The target is the pilus assembly protein PilZ from Rhizobium sp. Root1220.

Target sequence: MEARQTPRRRTFIGGKILLNGGASVFDCTVKDLSTGGARLSLDGALAVPSEFELLLSDGRMFHCAVKWRRLNTLGVSTLPKEGS

Starting nanobody, numbered sequentially along the chain: QVQLQESGGGLEQAGDSLRLSCAASGLTEHGIFWGWFRQAPGKEREFVAYILVFIDHMYYTNSVKGRFTISRDNAKNTVYLQMNSLKPEDTAVYYCARSVGFGNPRVQSGYKYWGQGTQVTVSS

Predicted structure:
Amino acid sequence: MEARQTPRRRTFIGGKILLNGGASVFDCTVKDLSTGGARLSLDGALAVPSEFELLLSDGRMFHCAVKWRRLNTLGVSTLPKEGS
Amino acid sequence: QVQLQESGGGLEQAGDSLRLSCAASGLTEHGIFWGWFRQAPGKEREFVAYILVFIDHMYYTNSVKGRFTISRDNAKNTVYLQMNSLKPEDTAVYYCARSVGFGNPRVQSGYKYWGQGTQVTVSS
Repeated sequence: MEARQTPRRRTFIGGKILLNGGASVFDCTVKDLSTGGARLSLDGALAVPSEFELLLSDGRMFHCAVKWRRLNTLGVSTLPKEGS
Repeated sequence: QVQLQESGGGLEQAGDSLRLSCAASGLTEHGIFWGWFRQAPGKEREFVAYILVFIDHMYYTNSVKGRFTISRDNAKNTVYLQMNSLKPEDTAVYYCARSVGFGNPRVQSGYKYWGQGTQVTVSS
């Protein structure tokens, strides 16, 4: 199924920001998720690199690029991994 | 050369339990995921479960959730699949797999190294 366009949905799905080849992990919460973007809540958002891999608790995986930062929030673009 | 070898497959009755093991040798790259897949006759290989190498995070396909448990022992470079409450529809060749990068852990293309497979047969 091609990714169907859905309206932006508020969600509280757990996520893991994977860094350093997967050896370093920031836990986060996905506050909003849309076809091409997400808003992530986490402690230490200012320390997250501008690109990273995001693994959701339901097994979905995204390549993310940071579009903006706040003290405890990231706005990111998302690109689903093949086969999502 | 990297090799993965499954063991523990066999013939079981419905409702029985079985534990699969998969040991890796020759790993020269960091892996991020272990996965288990299975292939029934005439069907495509399908995802069963994955586990991360560095933290305890697992995910299961819906048909095995609550019955199967994936685990690992990093010191032995080994992944396990504990299969409880077996059903005839679990009959398949089971393959372990190891990723190298950040591919999608729920699909075959997310994994670089594959075992030869071990047959699990569940009769009614």

Every structure and every verdict on binding here comes from computation, not measurement.

The first mutant is V100G/F102Y/R106L, and after these CDR3 substitutions the predicted affinity for the target is lower. In the starting design, Phe102 lies against the target's Leu18, Gly21, Gly22, Glu53 and Met61. The binder's Arg106 hydrogen-bonds to the backbone of target Gly59, which a leucine side chain cannot do, while Val100 has no lasting contact. The mutant has no reliable pose, and the loss cannot be assigned to any one change.

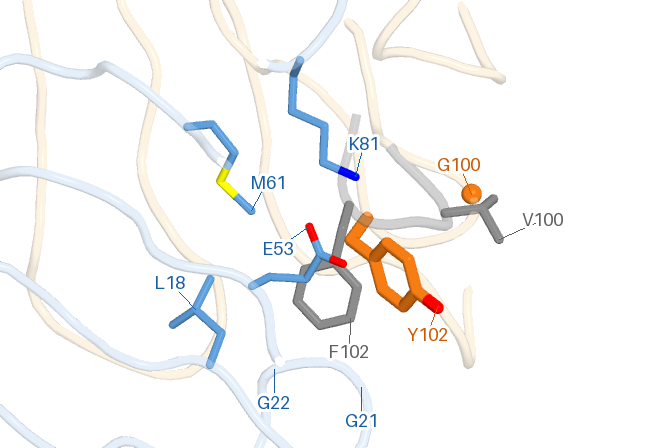
F102Y and V100G laid onto the earlier pose near target Leu18, Gly21, Glu53 and Met61, with old side chains gray, new ones orange and target residues blue. Only one of the repeated predictions is pictured each time, with dashes for its possible hydrogen bonds; the description keeps to bonds found in a majority of the models.

With G31L in CDR1, the current lead, still the starting design, is expected to remain the better binder. Gly31 makes no steady contact with the target, and the leucine version cannot be placed with confidence, so contacts don't explain the result. Glycine allows backbone angles that other residues resist, which may matter to this loop.

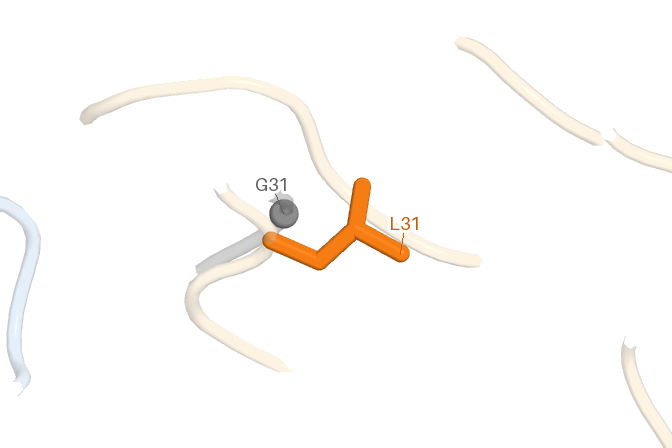
G31L, with no target residue close enough to draw.

Judged against the current lead, F102Y on its own weakens predicted binding. It adds only a hydroxyl to the ring that rests on the target around Leu18 and Met61, yet the docking becomes uncertain. A buried hydroxyl needs room and a hydrogen-bond partner, and in this version of the binder it may lack them.

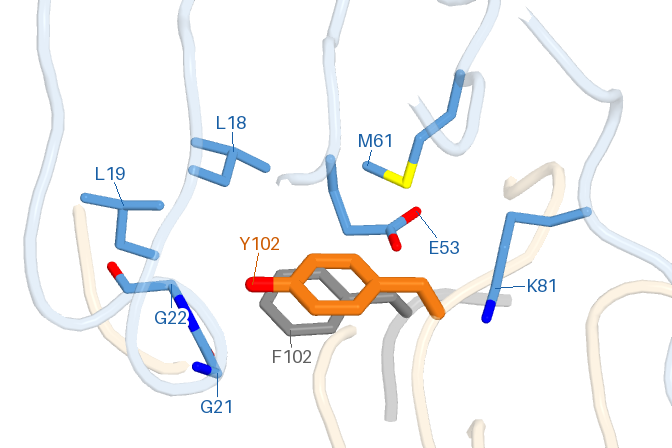
F102Y beside target Leu18, Gly21, Gly22, Glu53, Met61 and Lys81.

The outcome of F54D/Y59N/N104D is a predicted loss of binding. In CDR2, Phe54 had covered the target's Gly22 and Ala23, and Tyr59 had hydrogen-bonded to the backbone of target Asp58. Asn104 in CDR3 had only grazed target Gly59 and the stretch from Lys81 to Ser84. Removing both rings while adding negative charge could hurt in several ways, and no dependable pose emerges to tell them apart.

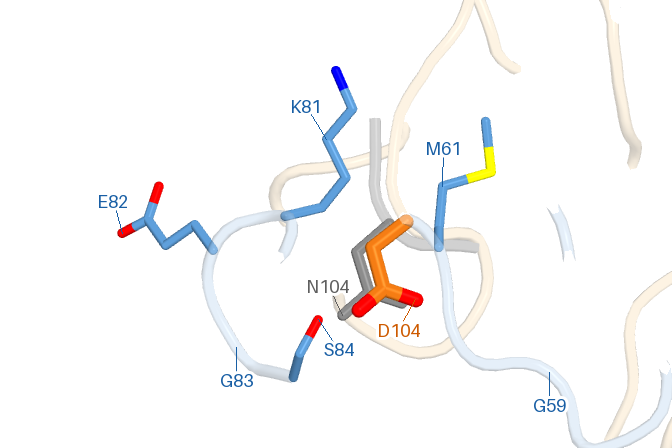
N104D laid onto the earlier pose, near target Gly59, Met61 and Lys81 to Ser84.

After S109K, the computed affinity is about the same. Ser109 in CDR3 just brushes the target's Glu82, so a lysine might in principle form a salt bridge. The model gives no trustworthy pose to show one, and the substitution is not kept.

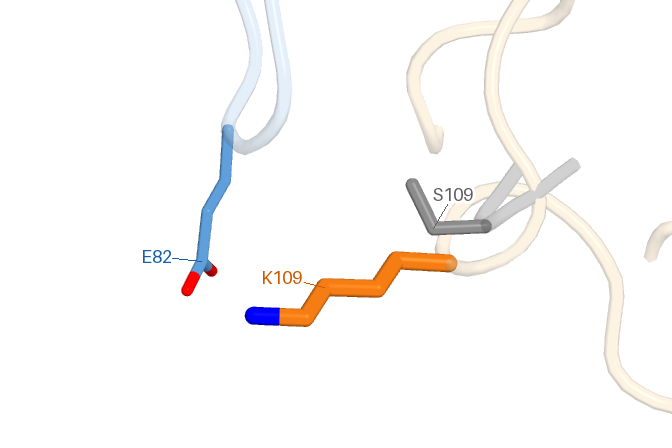
S109K next to target Glu82.

If H57Y is made, the current lead is predicted to be the stronger binder of the two. His57 in CDR2 leans on the target's Lys16. Tyrosine is also aromatic but is longer, and may fit that spot less well, though its placement is too uncertain to say.

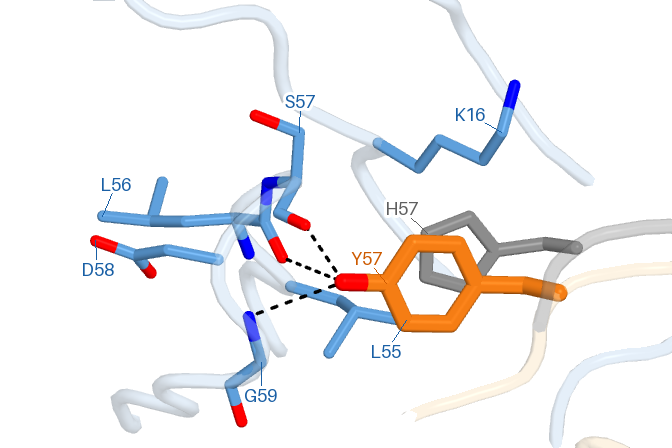
H57Y near target Lys16 and Leu55 to Gly59.

Compared with the current lead, F54S improves predicted binding. The binder's phenylalanine lay over target Gly22 and Ala23, whereas the serine hydrogen-bonds to the backbone of Gly22. Glycine leaves its backbone accessible, so a small hydroxyl plausibly suits this target loop better than a bulky ring. This mutant becomes the current lead.

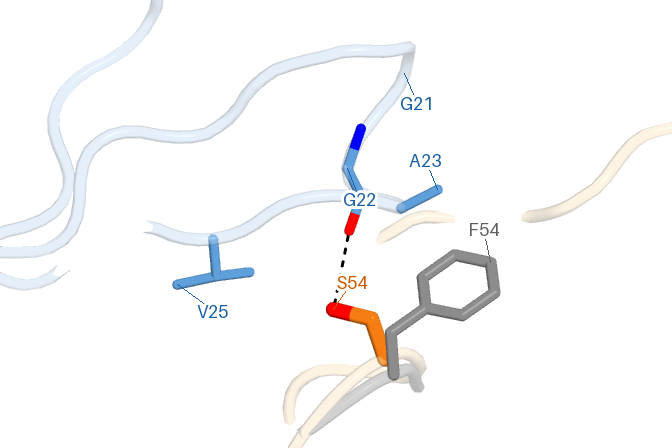
F54S beside target Gly21, Gly22, Ala23 and Val25.

The outcome of P105R is a large loss of predicted binding. Pro105 in CDR3 sits against the target's Met61, a natural pairing of nonpolar groups. Arginine is long and charged, and it also frees a backbone that proline had restrained. Either effect could be why the model no longer settles on a pose.

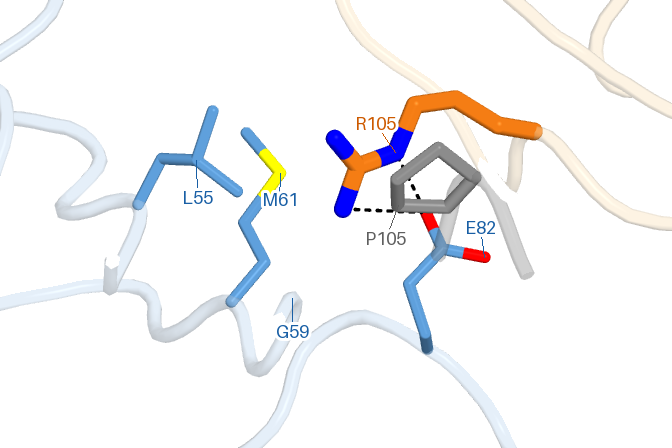
P105R among target Leu55, Gly59, Met61 and Glu82.

After Y59V, the modelled affinity is much higher. Tyr59 had hydrogen-bonded to the backbone of target Asp58 and pressed against Asp58 and Gly59, while the valine makes no steady contact at all.

The new contacts appear elsewhere. The binder's Asn104 now rests on target Gly59 and hydrogen-bonds to its backbone, and Ser54 meets target Ala23. Meanwhile, the binder's Ile32 and Tyr50 draw back from the target. Removing the ring may let CDR3 seat more closely, a reminder that a residue with good-looking contacts can still be in the way. Y59V joins F54S in the current lead.

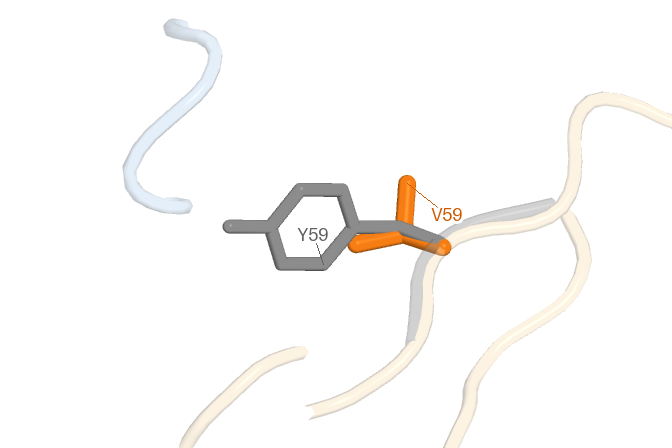
Y59V, with the old binder laid onto the new pose and no target residue near enough to draw.

With Y50F in CDR2, the current lead is expected to stay far ahead as a binder. Tyr50 only skims the target's Leu55, whereas phenylalanine packs against both Leu55 and Gly59. The binder's Ile32 and Val59 also gain contact, and the backbone of Phe102 bonds to target Lys81.

However, the binder's Asn104 loses its hold on target Gly59 and its backbone hydrogen bond with target Glu82. The extra packing seems a poor trade for that polar anchoring, and the tyrosine hydroxyl may support it indirectly.

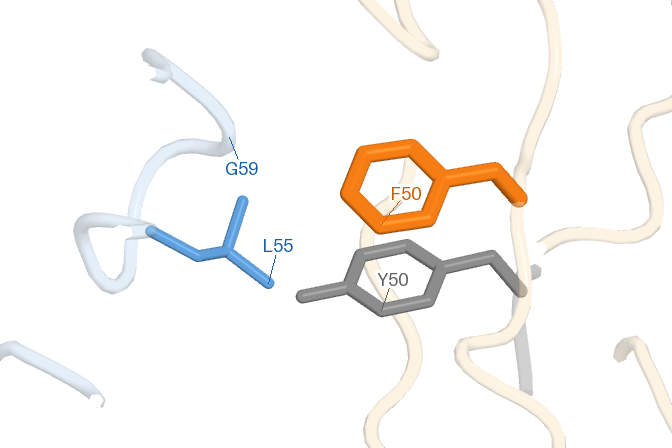
Y50F next to target Leu55 and Gly59.

Judged against the current lead, P105T sharply reduces predicted binding. Pro105 now lies on the target's Leu55 and Gly59. Threonine is close to proline in size, yet it gives no reliable pose, just as arginine did not. Bulk alone is therefore an unlikely explanation, and proline's rigidity or nonpolar surface probably matters.

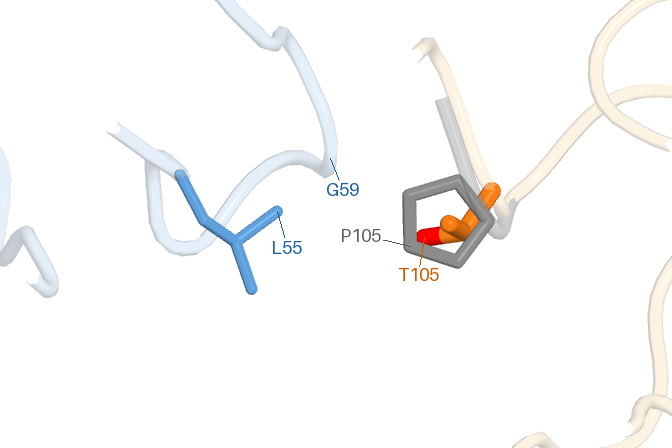
P105T laid onto the earlier pose, by target Leu55 and Gly59.

The outcome of W34I/I55S/P105V is a drop in predicted binding. Position 34 in CDR1 has no steady target contact either way. Ile55 in CDR2 had packed on the target's Val25, which the serine hardly reaches. Val105 stays against target Gly59 and forms a backbone hydrogen bond with it, using an amide hydrogen that proline lacks, but it no longer covers Leu55.

The pose also shifts. The binder's His30 and Gly31 move onto target Gly21 and its Leu52 reaches target Leu18, while Phe102 loses both of those partners. Any of the substitutions could be behind the decline.

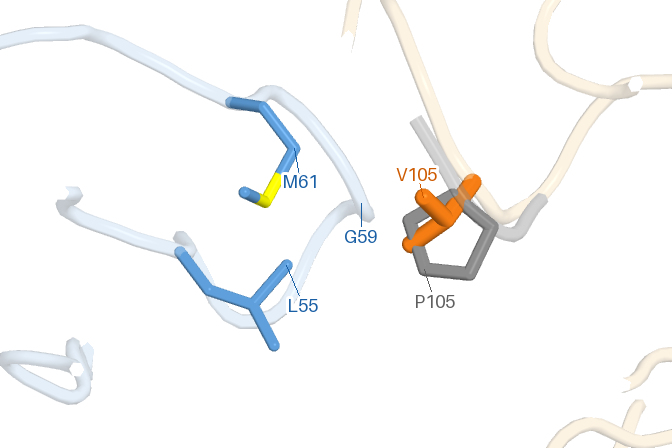
P105V near target Leu55, Gly59 and Met61.

After V100G/F102Y/G103D, the predicted affinity is higher. Tyr102 hydrogen-bonds to the backbone of target Gly21 and keeps the packing on Gly21, Glu53 and Met61, though not on Leu18 or Gly22. The binder's Gly103 had scarcely met the target, but Asp103 rests against Glu82 and hydrogen-bonds to its backbone. Position 100 still has no steady contact, and the binder's Arg106 gives up a bond to the backbone of target Ser57.

F102Y was unfavorable alone in the starting design, so its effect probably depends on context. Asp103, Gly100 or the earlier CDR2 changes may help its hydroxyl find a partner, but no mutant separates these possibilities. All three substitutions enter the current lead.

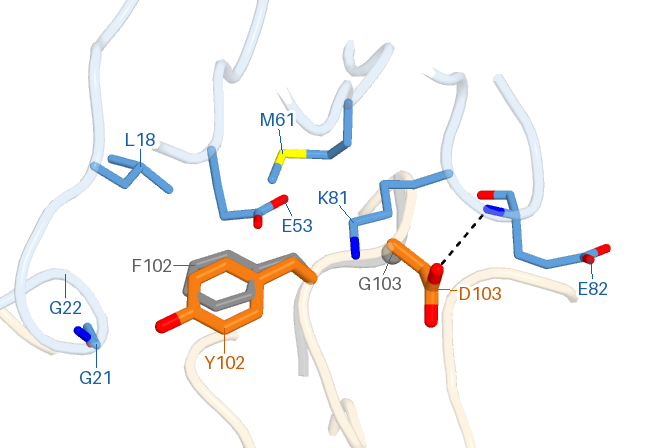
F102Y and G103D near target Leu18, Gly21, Glu53, Met61 and Glu82.

If S54Y/Y102H/S109W goes ahead, the current lead is predicted to be much the better binder. Each substitution replaces a hydrogen-bonding residue: Ser54 bonds to target Gly22, Tyr102 to Gly21, and Ser109, by this stage, to Glu82. Large rings may crowd the serine sites, and histidine has a shorter reach than tyrosine. With no credible pose, these remain guesses.

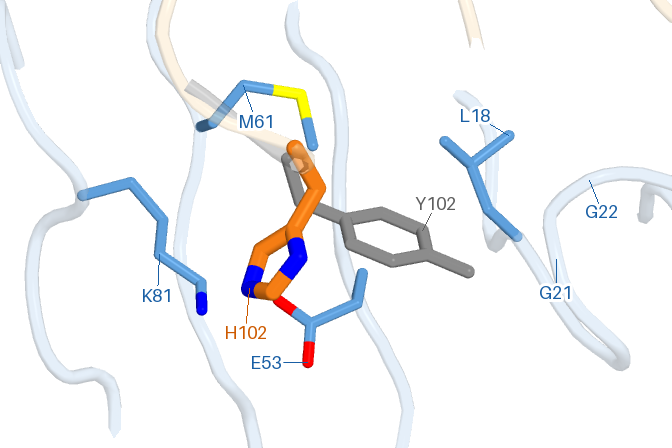
Y102H laid onto the earlier pose, near target Leu18, Gly21, Gly22, Glu53 and Met61.

Set against the current lead, H57L/V59H/S99V greatly diminishes computed binding. Only His57 had a steady partner, the target's Lys16, while Val59 and the CDR3 residue Ser99 had none. Histidine also restores a ring at position 59, where removing one had helped. Either CDR2 change could contribute, but the docking is unresolved and the valine at 99 cannot be ruled out.

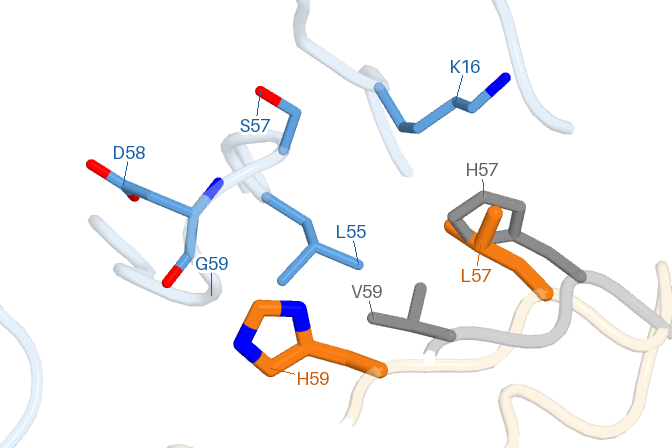
H57L and V59H near target Lys16, Leu55, Ser57, Asp58 and Gly59.

The outcome of I32N/I55S/R106L is a steep fall in predicted binding. Ile32 in CDR1 had only lightly touched the target's Leu18 and Gly21, Ile55 had packed on Val25, and Arg106 had lain along Asp58 and Gly59. The mutant makes nonpolar positions polar and removes a positive charge beside an acidic target residue. It yields no firm pose, and although I55S and R106L each appeared in an earlier weaker mutant, neither is tested alone.

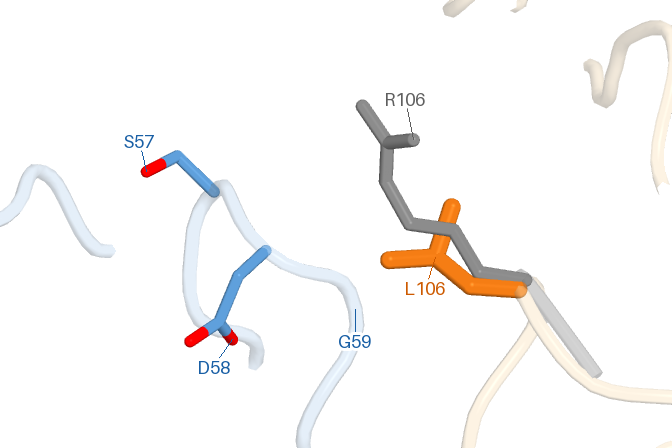
R106L laid onto the earlier pose, beside target Ser57, Asp58 and Gly59.

The best design overall carries F54S/Y59V/V100G/F102Y/G103D. It is predicted to bind far better than the starting nanobody, and its interface is modelled with confidence.

Final sequence: QVQLQESGGGLEQAGDSLRLSCAASGLTEHGIFWGWFRQAPGKEREFVAYILVSIDHMVYTNSVKGRFTISRDNAKNTVYLQMNSLKPEDTAVYYCARSGGYDNPRVQSGYKYWGQGTQVTVSS

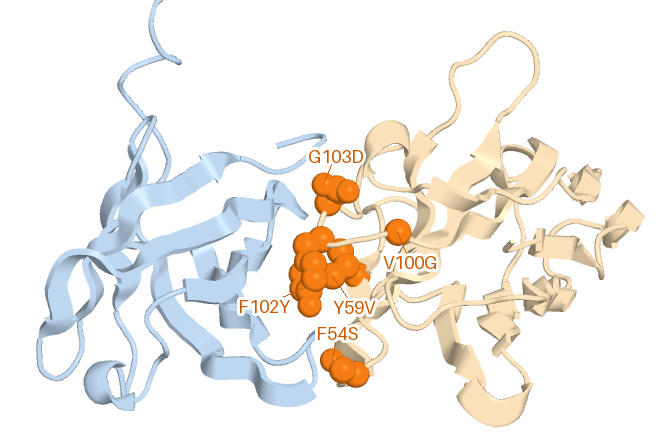
The final complex, with the target pale blue, the binder pale orange and the side chains that differ from the start as orange spheres.

The predictions favor a binder that hydrogen-bonds to the backbone of this target's loops while covering the nonpolar residues on nearby strands. CDR3 carries much of the interface. Tyr102 packs on target Met61 and Glu53 and bonds to Gly21, although tyrosine is favored only alongside the other retained substitutions. The binder's Asp103, Asn104 and Ser109 supply compact polar groups around target Glu82 and Gly83. Pro105 gives a rigid, nonpolar surface against target Leu55 and Gly59, and Arg106 lies beside target Asp58.

Outside CDR3, the models favor a small hydroxyl at binder position 54 for the backbone of target Gly22, and valine in place of tyrosine at 59. They retain Phe33 over target Leu55 and Met61, Ile55 against Val25 and His57 against Lys16, along with Gly31 and Tyr50, which hardly engage the target. They argue against bulky rings at 54 and 59, against replacing Pro105, and against extra packing that comes at the cost of Asn104's hydrogen bonds.